Substitutions in a nanobody against RaiA

The target is the ribosome-associated translation inhibitor RaiA from Sinomicrobium.

Target sequence: MKTDVHFVKLNTSKRIEDLTVKKIDTLTKKFDWVIKADVFFKQDPSSDGKGKICEIHLSVPGPEIFASSDKTSFEASLAETLDSIRKQLNKRKQQLNPR

Starting nanobody, numbered sequentially along the chain: EVQLVESGGGLVQPGGSLRLSCAASGRTDSLRAVAWFRQAPGQEREFVAGIRILKGSPLYADSVRGRFTNSRDNSKNTLYLQMNSLRAEDTAVYYCAAVREYSSDTFKSPEGWDYWGQGTLVTVSS

Folding the sequences together gives this model.
């Protein structure tokens, strides 16, 4: 499974990229039908300290699974986005292999 | 903080075409997805088409795929819906919507969207 990490108009961060790949690999261990992950990090100006955006799009059997979060740090946005992705992966797994 | 204004609705015969526009203003740099929904009399608001801004590719409801084209002008804060081969069942008020955070679970649900325009009426009648 391949993970592409994009920093949109933003200096790249090896630390965030490595963290992202590791967390996605861990999350998708039990979903061997996930084909690809595309991750976007973007920073927007914000007066309330938000604007650290993480988006994840997964190529999977059936409709694409995706989520986006806009929080005060990239780590927080990554975590919330992955939580959404996990819930959606579990739901898709039930649909593909109903018990 | 975000305002959406739709235009381009009207009366058209079956088989005709219309182009809807949605102008966005305010704090638009924070928007991550934009969409069109529609509501026919007596029906729930339903998803028509949407664009994930960073991903760029549009998503369509099955009922409009191949007939409608959803696009966004990157240099303007304007969302377009080109509607071709219109049918009577396309009659509805069309709403522009926008959101800062989204997921595939909520992308096609009205509850997943934060900002809404006032709507523009499209009537398809012979």
């Amino acid at each position: 499974m391949k993970t592409d990490v994009h920093f949109v108009k933003l200096n790249t961060s090896k630390r965030i990229e490595d963290l992202t790949v590791k967390k996605i690999d861990t999350l998708t261990k039990k979903f061997d039908w996930v084909i690809k992950a595309d991750v976007f990090f973007k920073q927007d100006p914000s007066s309330d300290g938000k604007g650290k955006i993480c988006e994840i799009h997964l190529s999977v059997p059936g409709p694409e699974i995706f989520a986006s979060s806009d929080k005060t740090s990239f780590e927080a946005s990554l975590a919330e986005t992955l939580d959404s992705i996990r819930k959606q992966l579990n739901k898709r797994k039930q649909q593909l292999n109903p018990r | 903080e975000v305002q959406l204004v739709e235009s381009g609705g009207g009366l058209v015969q079956p088989g005709g075409s219309l182009r809807l526009s949605c102008a966005a203003s305010g704090r638009t740099d924070s928007l991550r997805a934009v969409a069109w929904f529609r509501q026919a009399p007596g029906q729930e608001r339903e998803f028509v088409a949407g664009i994930r801004i960073l991903k760029g590719s549009p998503l369509y409801a099955d009922s409009v795929r191949g007939r409608f084209t959803n696009s966004r002008d990157n240099s303007k804060n304007t969302l377009y819906l080109q509607m071709n081969s219109l049918r009577a069942e396309d009659t509805a008020v069309y709403y522009c919507a926008a959101v800062r955070e989204y997921s595939s679970d909520t992308f096609k649900s009205p509850e997943g969207w934060d900002y809404w325009g006032q709507g523009t009426l499209v009537t398809v009648s012979s």

All structures and outcomes below are computed predictions, plausible but untested by experiment.

1. S104L, in CDR3, was predicted to weaken binding greatly. The binder's Ser104 had paired backbone to backbone with the target's strand residue Phe66, packed against it, and hydrogen-bonded to Gln88 on a target helix. With leucine, no reliable complex emerged. This site probably suits a small polar side chain better than a bulky hydrophobic one.

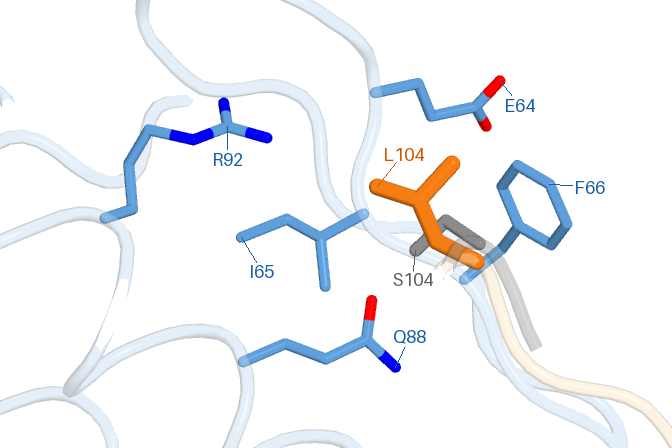
S104L near target Phe66 and Gln88, with the old side chain gray, the new one orange and target residues blue. In every panel, a dashed line is a polar contact in that particular model; the text counts only contacts that most of the models share.

2. With R32Y in CDR1 and L54R in CDR2, predicted affinity decreased sharply. Arg32 had rested on target Ile53, while Leu54 lay against target Val8, Phe40, Lys42 and Glu55. The mutant could not be placed with confidence. Putting a positive charge on a partly hydrophobic patch beside Lys42 may have been costly, but the substitutions were not tested separately.

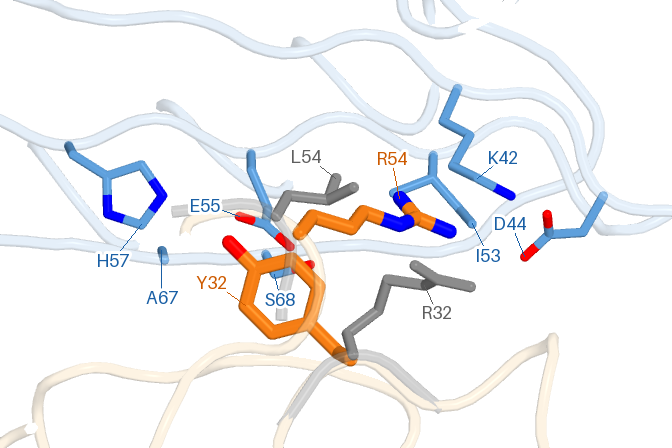
R32Y and L54R laid onto the earlier pose, near target Lys42, Ile53 and Glu55.

3. The CDR1 pair S30Y and R32K scored above the starting design and became the current lead. Ser30 had only grazed target Asp44, whereas tyrosine packed against Asp44 and Pro45 and hydrogen-bonded to the Pro45 backbone. Lys32 stayed on target Ile53 and formed a salt bridge with Asp44, where arginine had sat near the like-charged Lys42. Either the added packing or the better charge pairing could explain the gain.

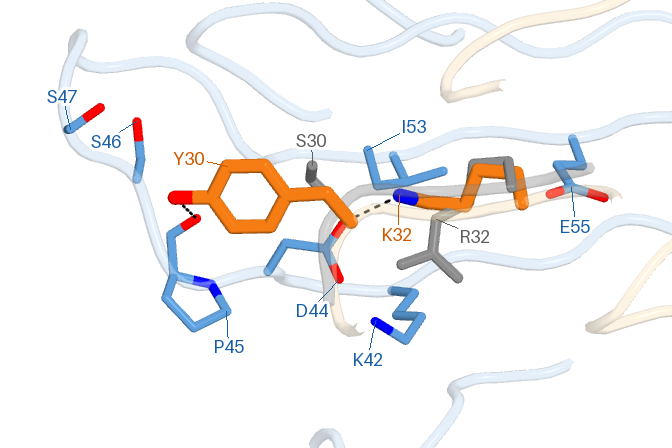
S30Y and R32K beside target Lys42, Asp44, Pro45 and Ile53.

4. R100G, in CDR3, was computed to be highly unfavorable. Arg100 had formed a salt bridge with target Asp70, and glycine made no lasting contact. This lone substitution suggests that the charge pair matters, although glycine may also have loosened the loop.

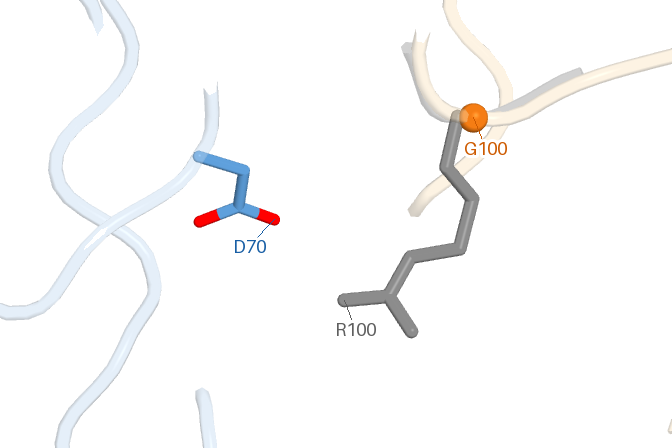
R100G opposite target Asp70.

5. A mutant combining R52H in CDR2 with S104T was predicted to bind much worse. His52 still packed on target His57 and Phe66, but lacked arginine's hydrogen bond to His57 and salt bridge with Glu64, which the binder's Lys55 took up. Thr104 kept serine's hydrogen bonds but no longer packed on target Ile65, and the binder's Asp105 lost its packing on Gln88. A shorter, mostly neutral residue at 52 or added branching at 104 could be responsible.

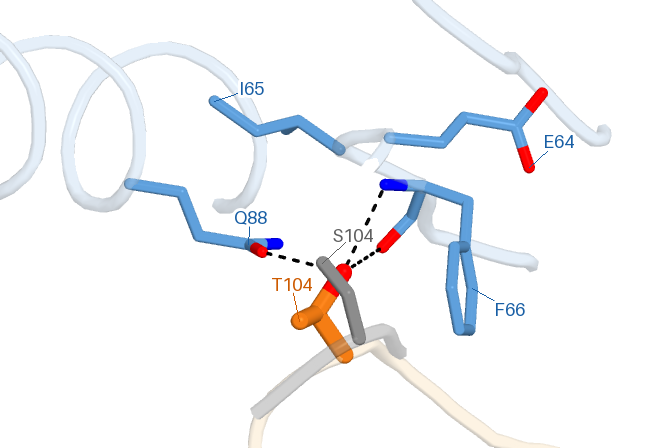
S104T among target Glu64, Ile65, Phe66 and Gln88.

6. E101D with S104N scored far below the current lead. The shorter Asp101 kept its contact with target Ser69 and its hydrogen bond to the Asp70 backbone, but stopped packing on Asp70. Asn104 preserved the backbone pairing with target Phe66 while losing serine's additional bond to that backbone, its bond to Gln88 and its contact with Ile65. The binder's Lys32 also let go of Asp44. Keeping the same charge or polarity was apparently not enough.

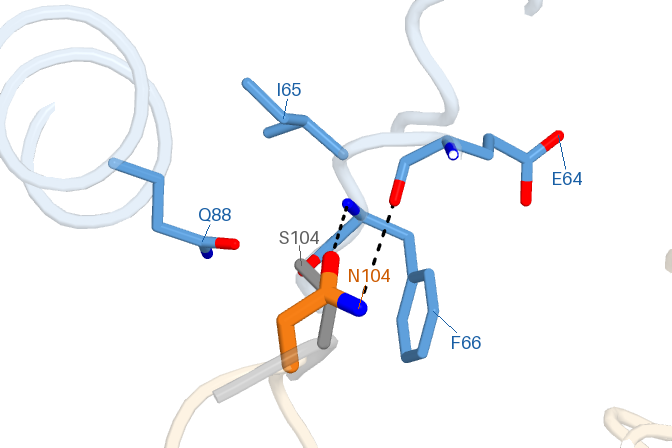
S104N next to target Ile65, Phe66 and Gln88.

7. Predicted affinity increased with D29Y in CDR1 and L54I, and both were carried forward. Asp29 had only brushed target Lys42, Asp44 and Pro45, while tyrosine packed on Ser46. Ile54 retained leucine's contacts except for Val8. Elsewhere, the binder's Lys32 gained a salt bridge with target Asp70, Arg100 packed on Asp70, and Lys55 switched from Asp38 to Glu64. Removing a negative charge near an acidic target loop may have helped, though neither substitution was isolated.

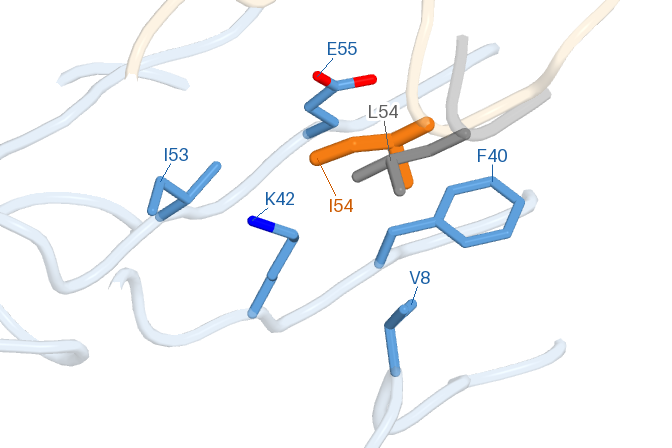
L54I against target Val8, Phe40, Lys42 and Glu55.

8. Together, Y29F and the CDR3 substitution Y102L were predicted to weaken binding substantially. Phe29 moved from target Ser46 to the stretch from Lys42 to Pro45. Leu102 kept the backbone pairing with target Ser68 and still packed on Glu55 and Phe66, but traded packing on Ser68 for Ala67 and lacked tyrosine's hydrogen bond to Glu55. The binder's Lys32 lost its salt bridges, and Ile54 left Lys42. Leucine may cover this strand surface less well than a flat ring.

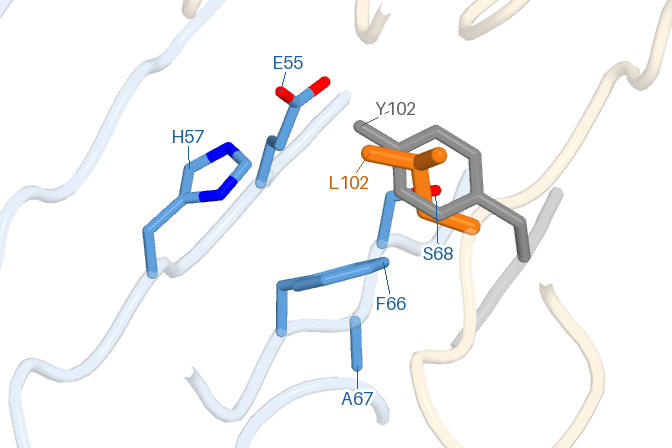
Y102L over target Glu55, Phe66, Ala67 and Ser68.

9. Y30N plus S104I was computed to be very unfavorable. In the current lead, Tyr30 only skimmed target Asp44 and Asp70, while Ser104 held its hydrogen bonds to Phe66 and Gln88. No dependable binding arrangement was found for the mutant. The resemblance to S104L makes a hydrophobic residue at 104 the likelier cause, without clearing Asn30.

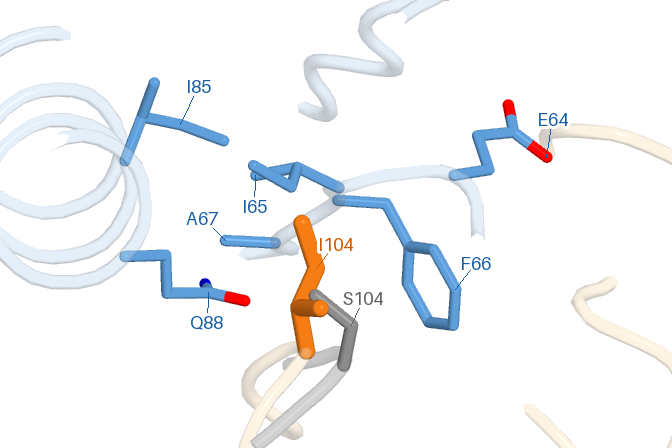
S104I laid onto the earlier pose, near target Phe66, Ile85 and Gln88.

10. Combining R52I and S104D caused a steep decrease in predicted affinity. The complex became too uncertain to assign new contacts. Isoleucine could not offer Arg52's polar bonds to target His57 and Glu64, and aspartate would bring a negative charge into Ser104's site, also near Glu64. Either might have disrupted binding.

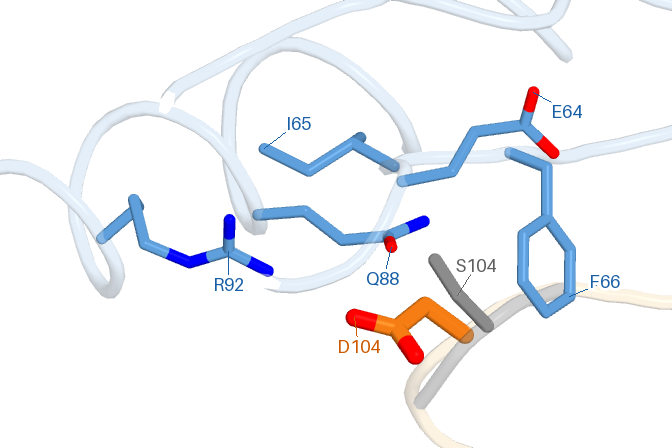
S104D near target Glu64, Phe66, Gln88 and Arg92.

11. Y102F was predicted to strengthen binding, and this mutant became the current lead. Phenylalanine kept tyrosine's packing on target Glu55, Phe66 and Ser68 and its backbone pairing with Ser68, while giving up the hydrogen bond to Glu55. The binder's Glu101 also stopped packing on Asp70. The contacts alone do not explain the gain, but a partly buried hydroxyl can cost more in lost hydration than its bond repays. Alongside the Y102L mutant, this suggests that the ring was the useful part.

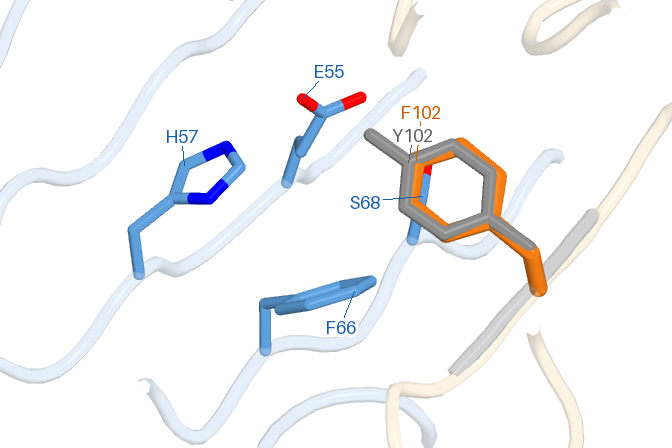
Y102F beside target Glu55, His57, Phe66 and Ser68.

12. The mutant carrying Y30H and R100E scored well below the current lead, a large drop. In that lead, Tyr30 hydrogen-bonded to target Ser47 and packed on Asp48, while Arg100 formed salt bridges with Asp48 and Asp70 and packed on Lys50 and Asp70. Both replacements made only glancing contact. Reversing the charge beside these aspartates probably hurt, consistent with R100G, though His30 may have contributed.

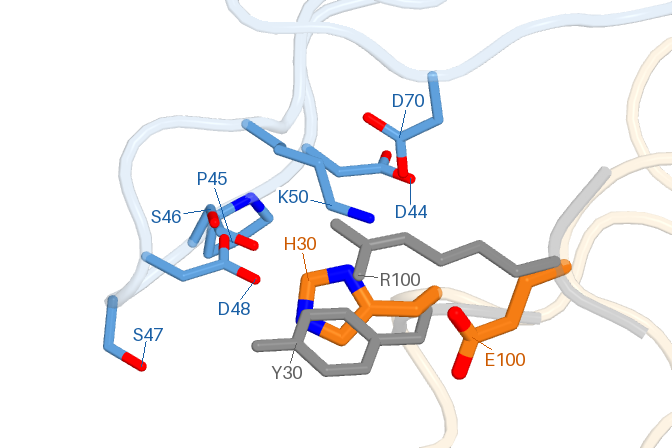
Y30H and R100E near target Ser47, Asp48, Lys50 and Asp70.

13. With S103W and D105L in CDR3, the nanobody was predicted to bind far worse. Ser103 had packed on target Ala67, and Asp105 had lain against Gln88 and hydrogen-bonded to it through the backbone. The mutant had no trustworthy placement. Larger hydrophobic side chains on either side of Ser104 may have crowded the loop where the target's strand meets its helix.

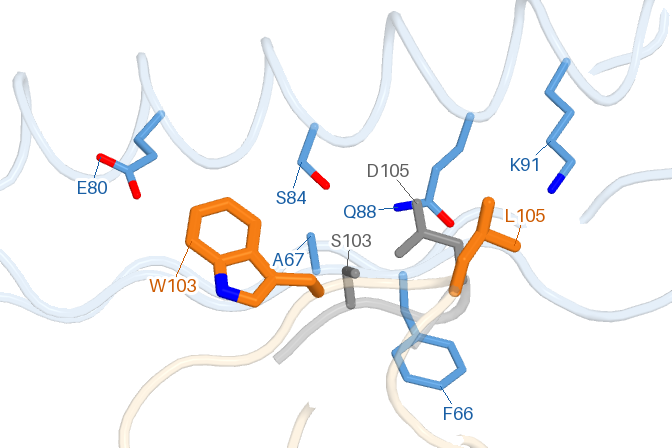
S103W and D105L laid onto the earlier pose, near target Ala67, Ser84 and Gln88.

14. R52F and E101Y together decreased predicted affinity. Phe52 kept the packing on target His57 and Phe66 but lost arginine's polar bonds. Tyr101 packed on target Ser68, giving up glutamate's contact with Ser69, hydrogen bond to the Asp70 backbone and salt bridge with Lys71. The binder's Lys32 and Arg100 also lost salt bridges to Asp70 and Asp48, respectively. New packing and relief from the like charge of target Glu80 apparently did not compensate.

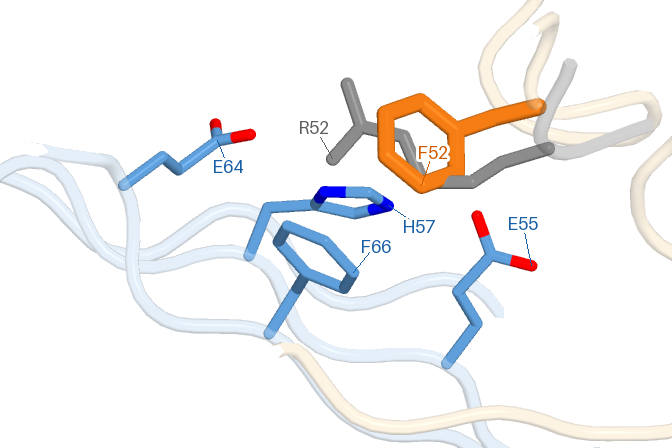
R52F against target His57, Glu64 and Phe66.

15. Y29F paired with S104M was computed to be strongly unfavorable. Tyr29 had rested on target Pro45, and Ser104 had fitted against Ile65 and Phe66 while bonding to Gln88. The mutant did not settle into a credible complex. Methionine is flexible, but it is much longer than serine and lacks the hydroxyl, so it may have suited this site poorly.

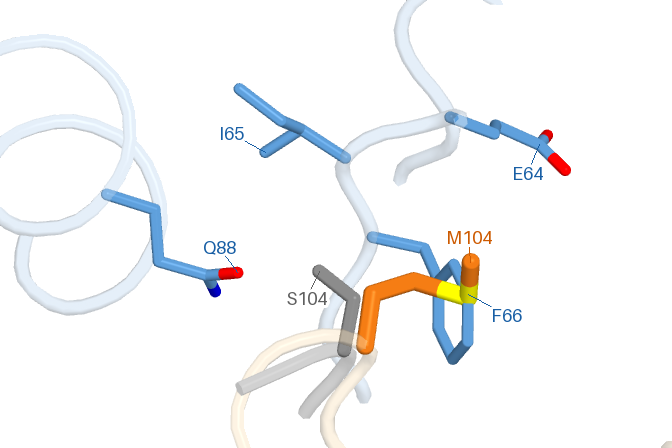
S104M laid onto the earlier pose, beside target Ile65, Phe66 and Gln88.

16. Y29N with I54G was predicted to weaken binding severely. Asn29 only grazed target Asp44 and Pro45, where tyrosine had packed on the proline. Gly54 made no stable contact, abandoning isoleucine's packing on target Phe40 and Lys42, and the binder's Lys32 lost its salt bridge with Asp70. Both substitutions removed nonpolar surface, a plausible cause of the decline.

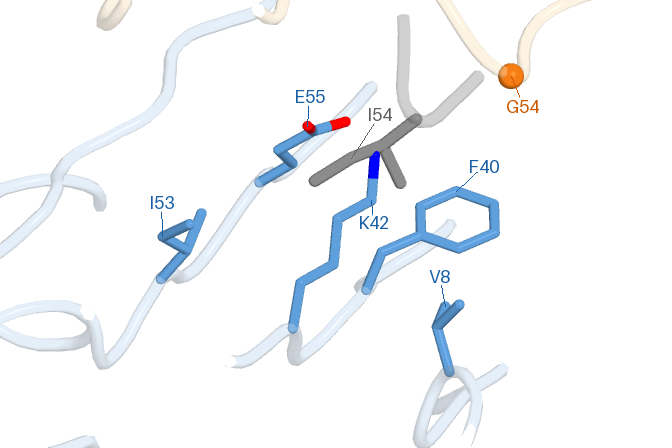
I54G facing target Phe40, Lys42 and Glu55.

17. Y29F alone left predicted affinity essentially unchanged, and the current lead was kept. Phenylalanine packed on target Pro45 as tyrosine had, and the binder's Arg27 gained a hydrogen bond to Ser47. The hydroxyl therefore seemed dispensable. This points to S104M as the problem in mutant 15 and, less directly, to Y102L in mutant 8.

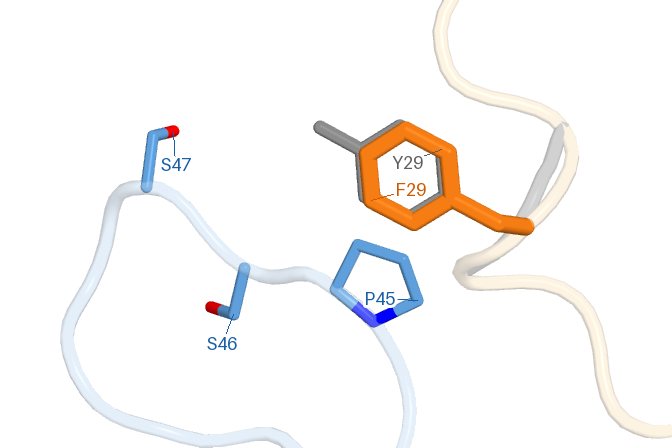
Y29F by target Pro45, Ser46 and Ser47.

18. Y29L scored about level with the current lead and was not carried forward. Leucine also packed on target Pro45, and the binder's Tyr30 added contact with Ser46. Position 29 apparently needed no aromatic ring, provided that a sizeable nonpolar group could reach the proline.

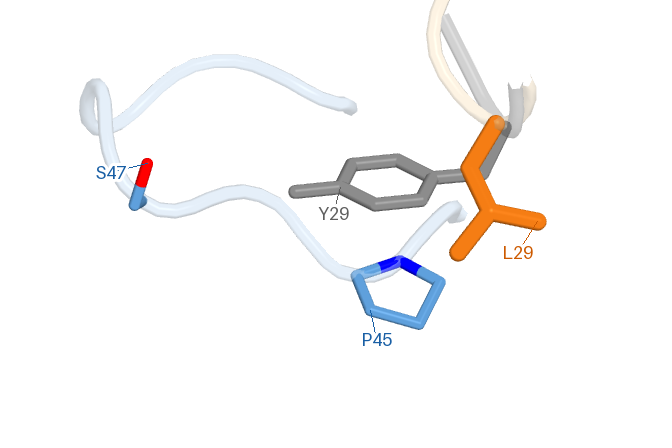
Y29L next to target Pro45 and Ser47.

19. Predicted affinity decreased greatly with E101S and S103G. Ser101 made only faint contact with target Ser68, Ser69 and Asp70, losing glutamate's salt bridge with Lys71 and hydrogen bond to the Asp70 backbone. Gly103 no longer packed firmly on target Ala67, and the binder's Lys32 lost its salt bridge with Asp70. Trimming these side chains probably left CDR3 less well supported along the target strand.

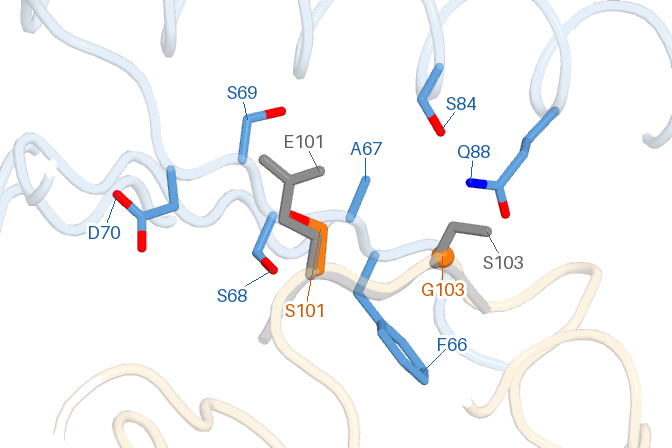
E101S and S103G along target Ala67, Ser68, Ser69 and Asp70.

The best design was mutant 11, carrying D29Y, S30Y, R32K, L54I and Y102F. It was predicted to bind far better than the starting nanobody, with a confidently modelled interface.

Final sequence: EVQLVESGGGLVQPGGSLRLSCAASGRTYYLKAVAWFRQAPGQEREFVAGIRIIKGSPLYADSVRGRFTNSRDNSKNTLYLQMNSLRAEDTAVYYCAAVREFSSDTFKSPEGWDYWGQGTLVTVSS

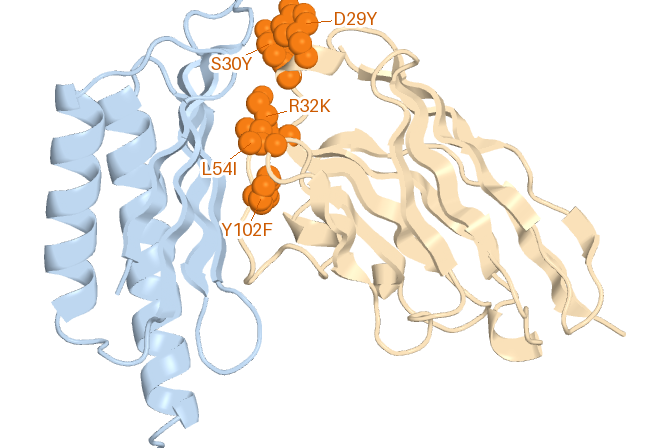
The final complex, with the target pale blue, the binder pale orange and side chains that differ from the start as orange spheres.

The predictions favor a binder whose CDR3 pairs with the target strand at Phe66 and Ser68. Binder position 102 did best with an aromatic ring lacking a hydroxyl. Position 104 favored serine, small enough to fit by target Ile65 and Phe66 and able to hydrogen-bond to Gln88. Every mutant that replaced it scored far lower, although only leucine was tested alone. The neighboring Ser103 and Asp105 are also best retained.

Around this core, the predictions favor matched charges: binder Arg100 with target Asp48 and Asp70, Lys32 with Asp44 and Asp70, Arg52 and Lys55 with Glu64, and Glu101 with Lys71. They also favor nonpolar packing, with binder Ile54 on target Phe40 and Lys42, Leu59 and Phe107 on Phe66, and tyrosine, phenylalanine or leucine at 29 on Pro45, while Tyr30 reaches the same loop. Much of this evidence comes from paired substitutions, but it argues against adding bulk at binder positions 103 to 105, removing or reversing the charges at 52, 100 and 101, and placing glycine or arginine at 54.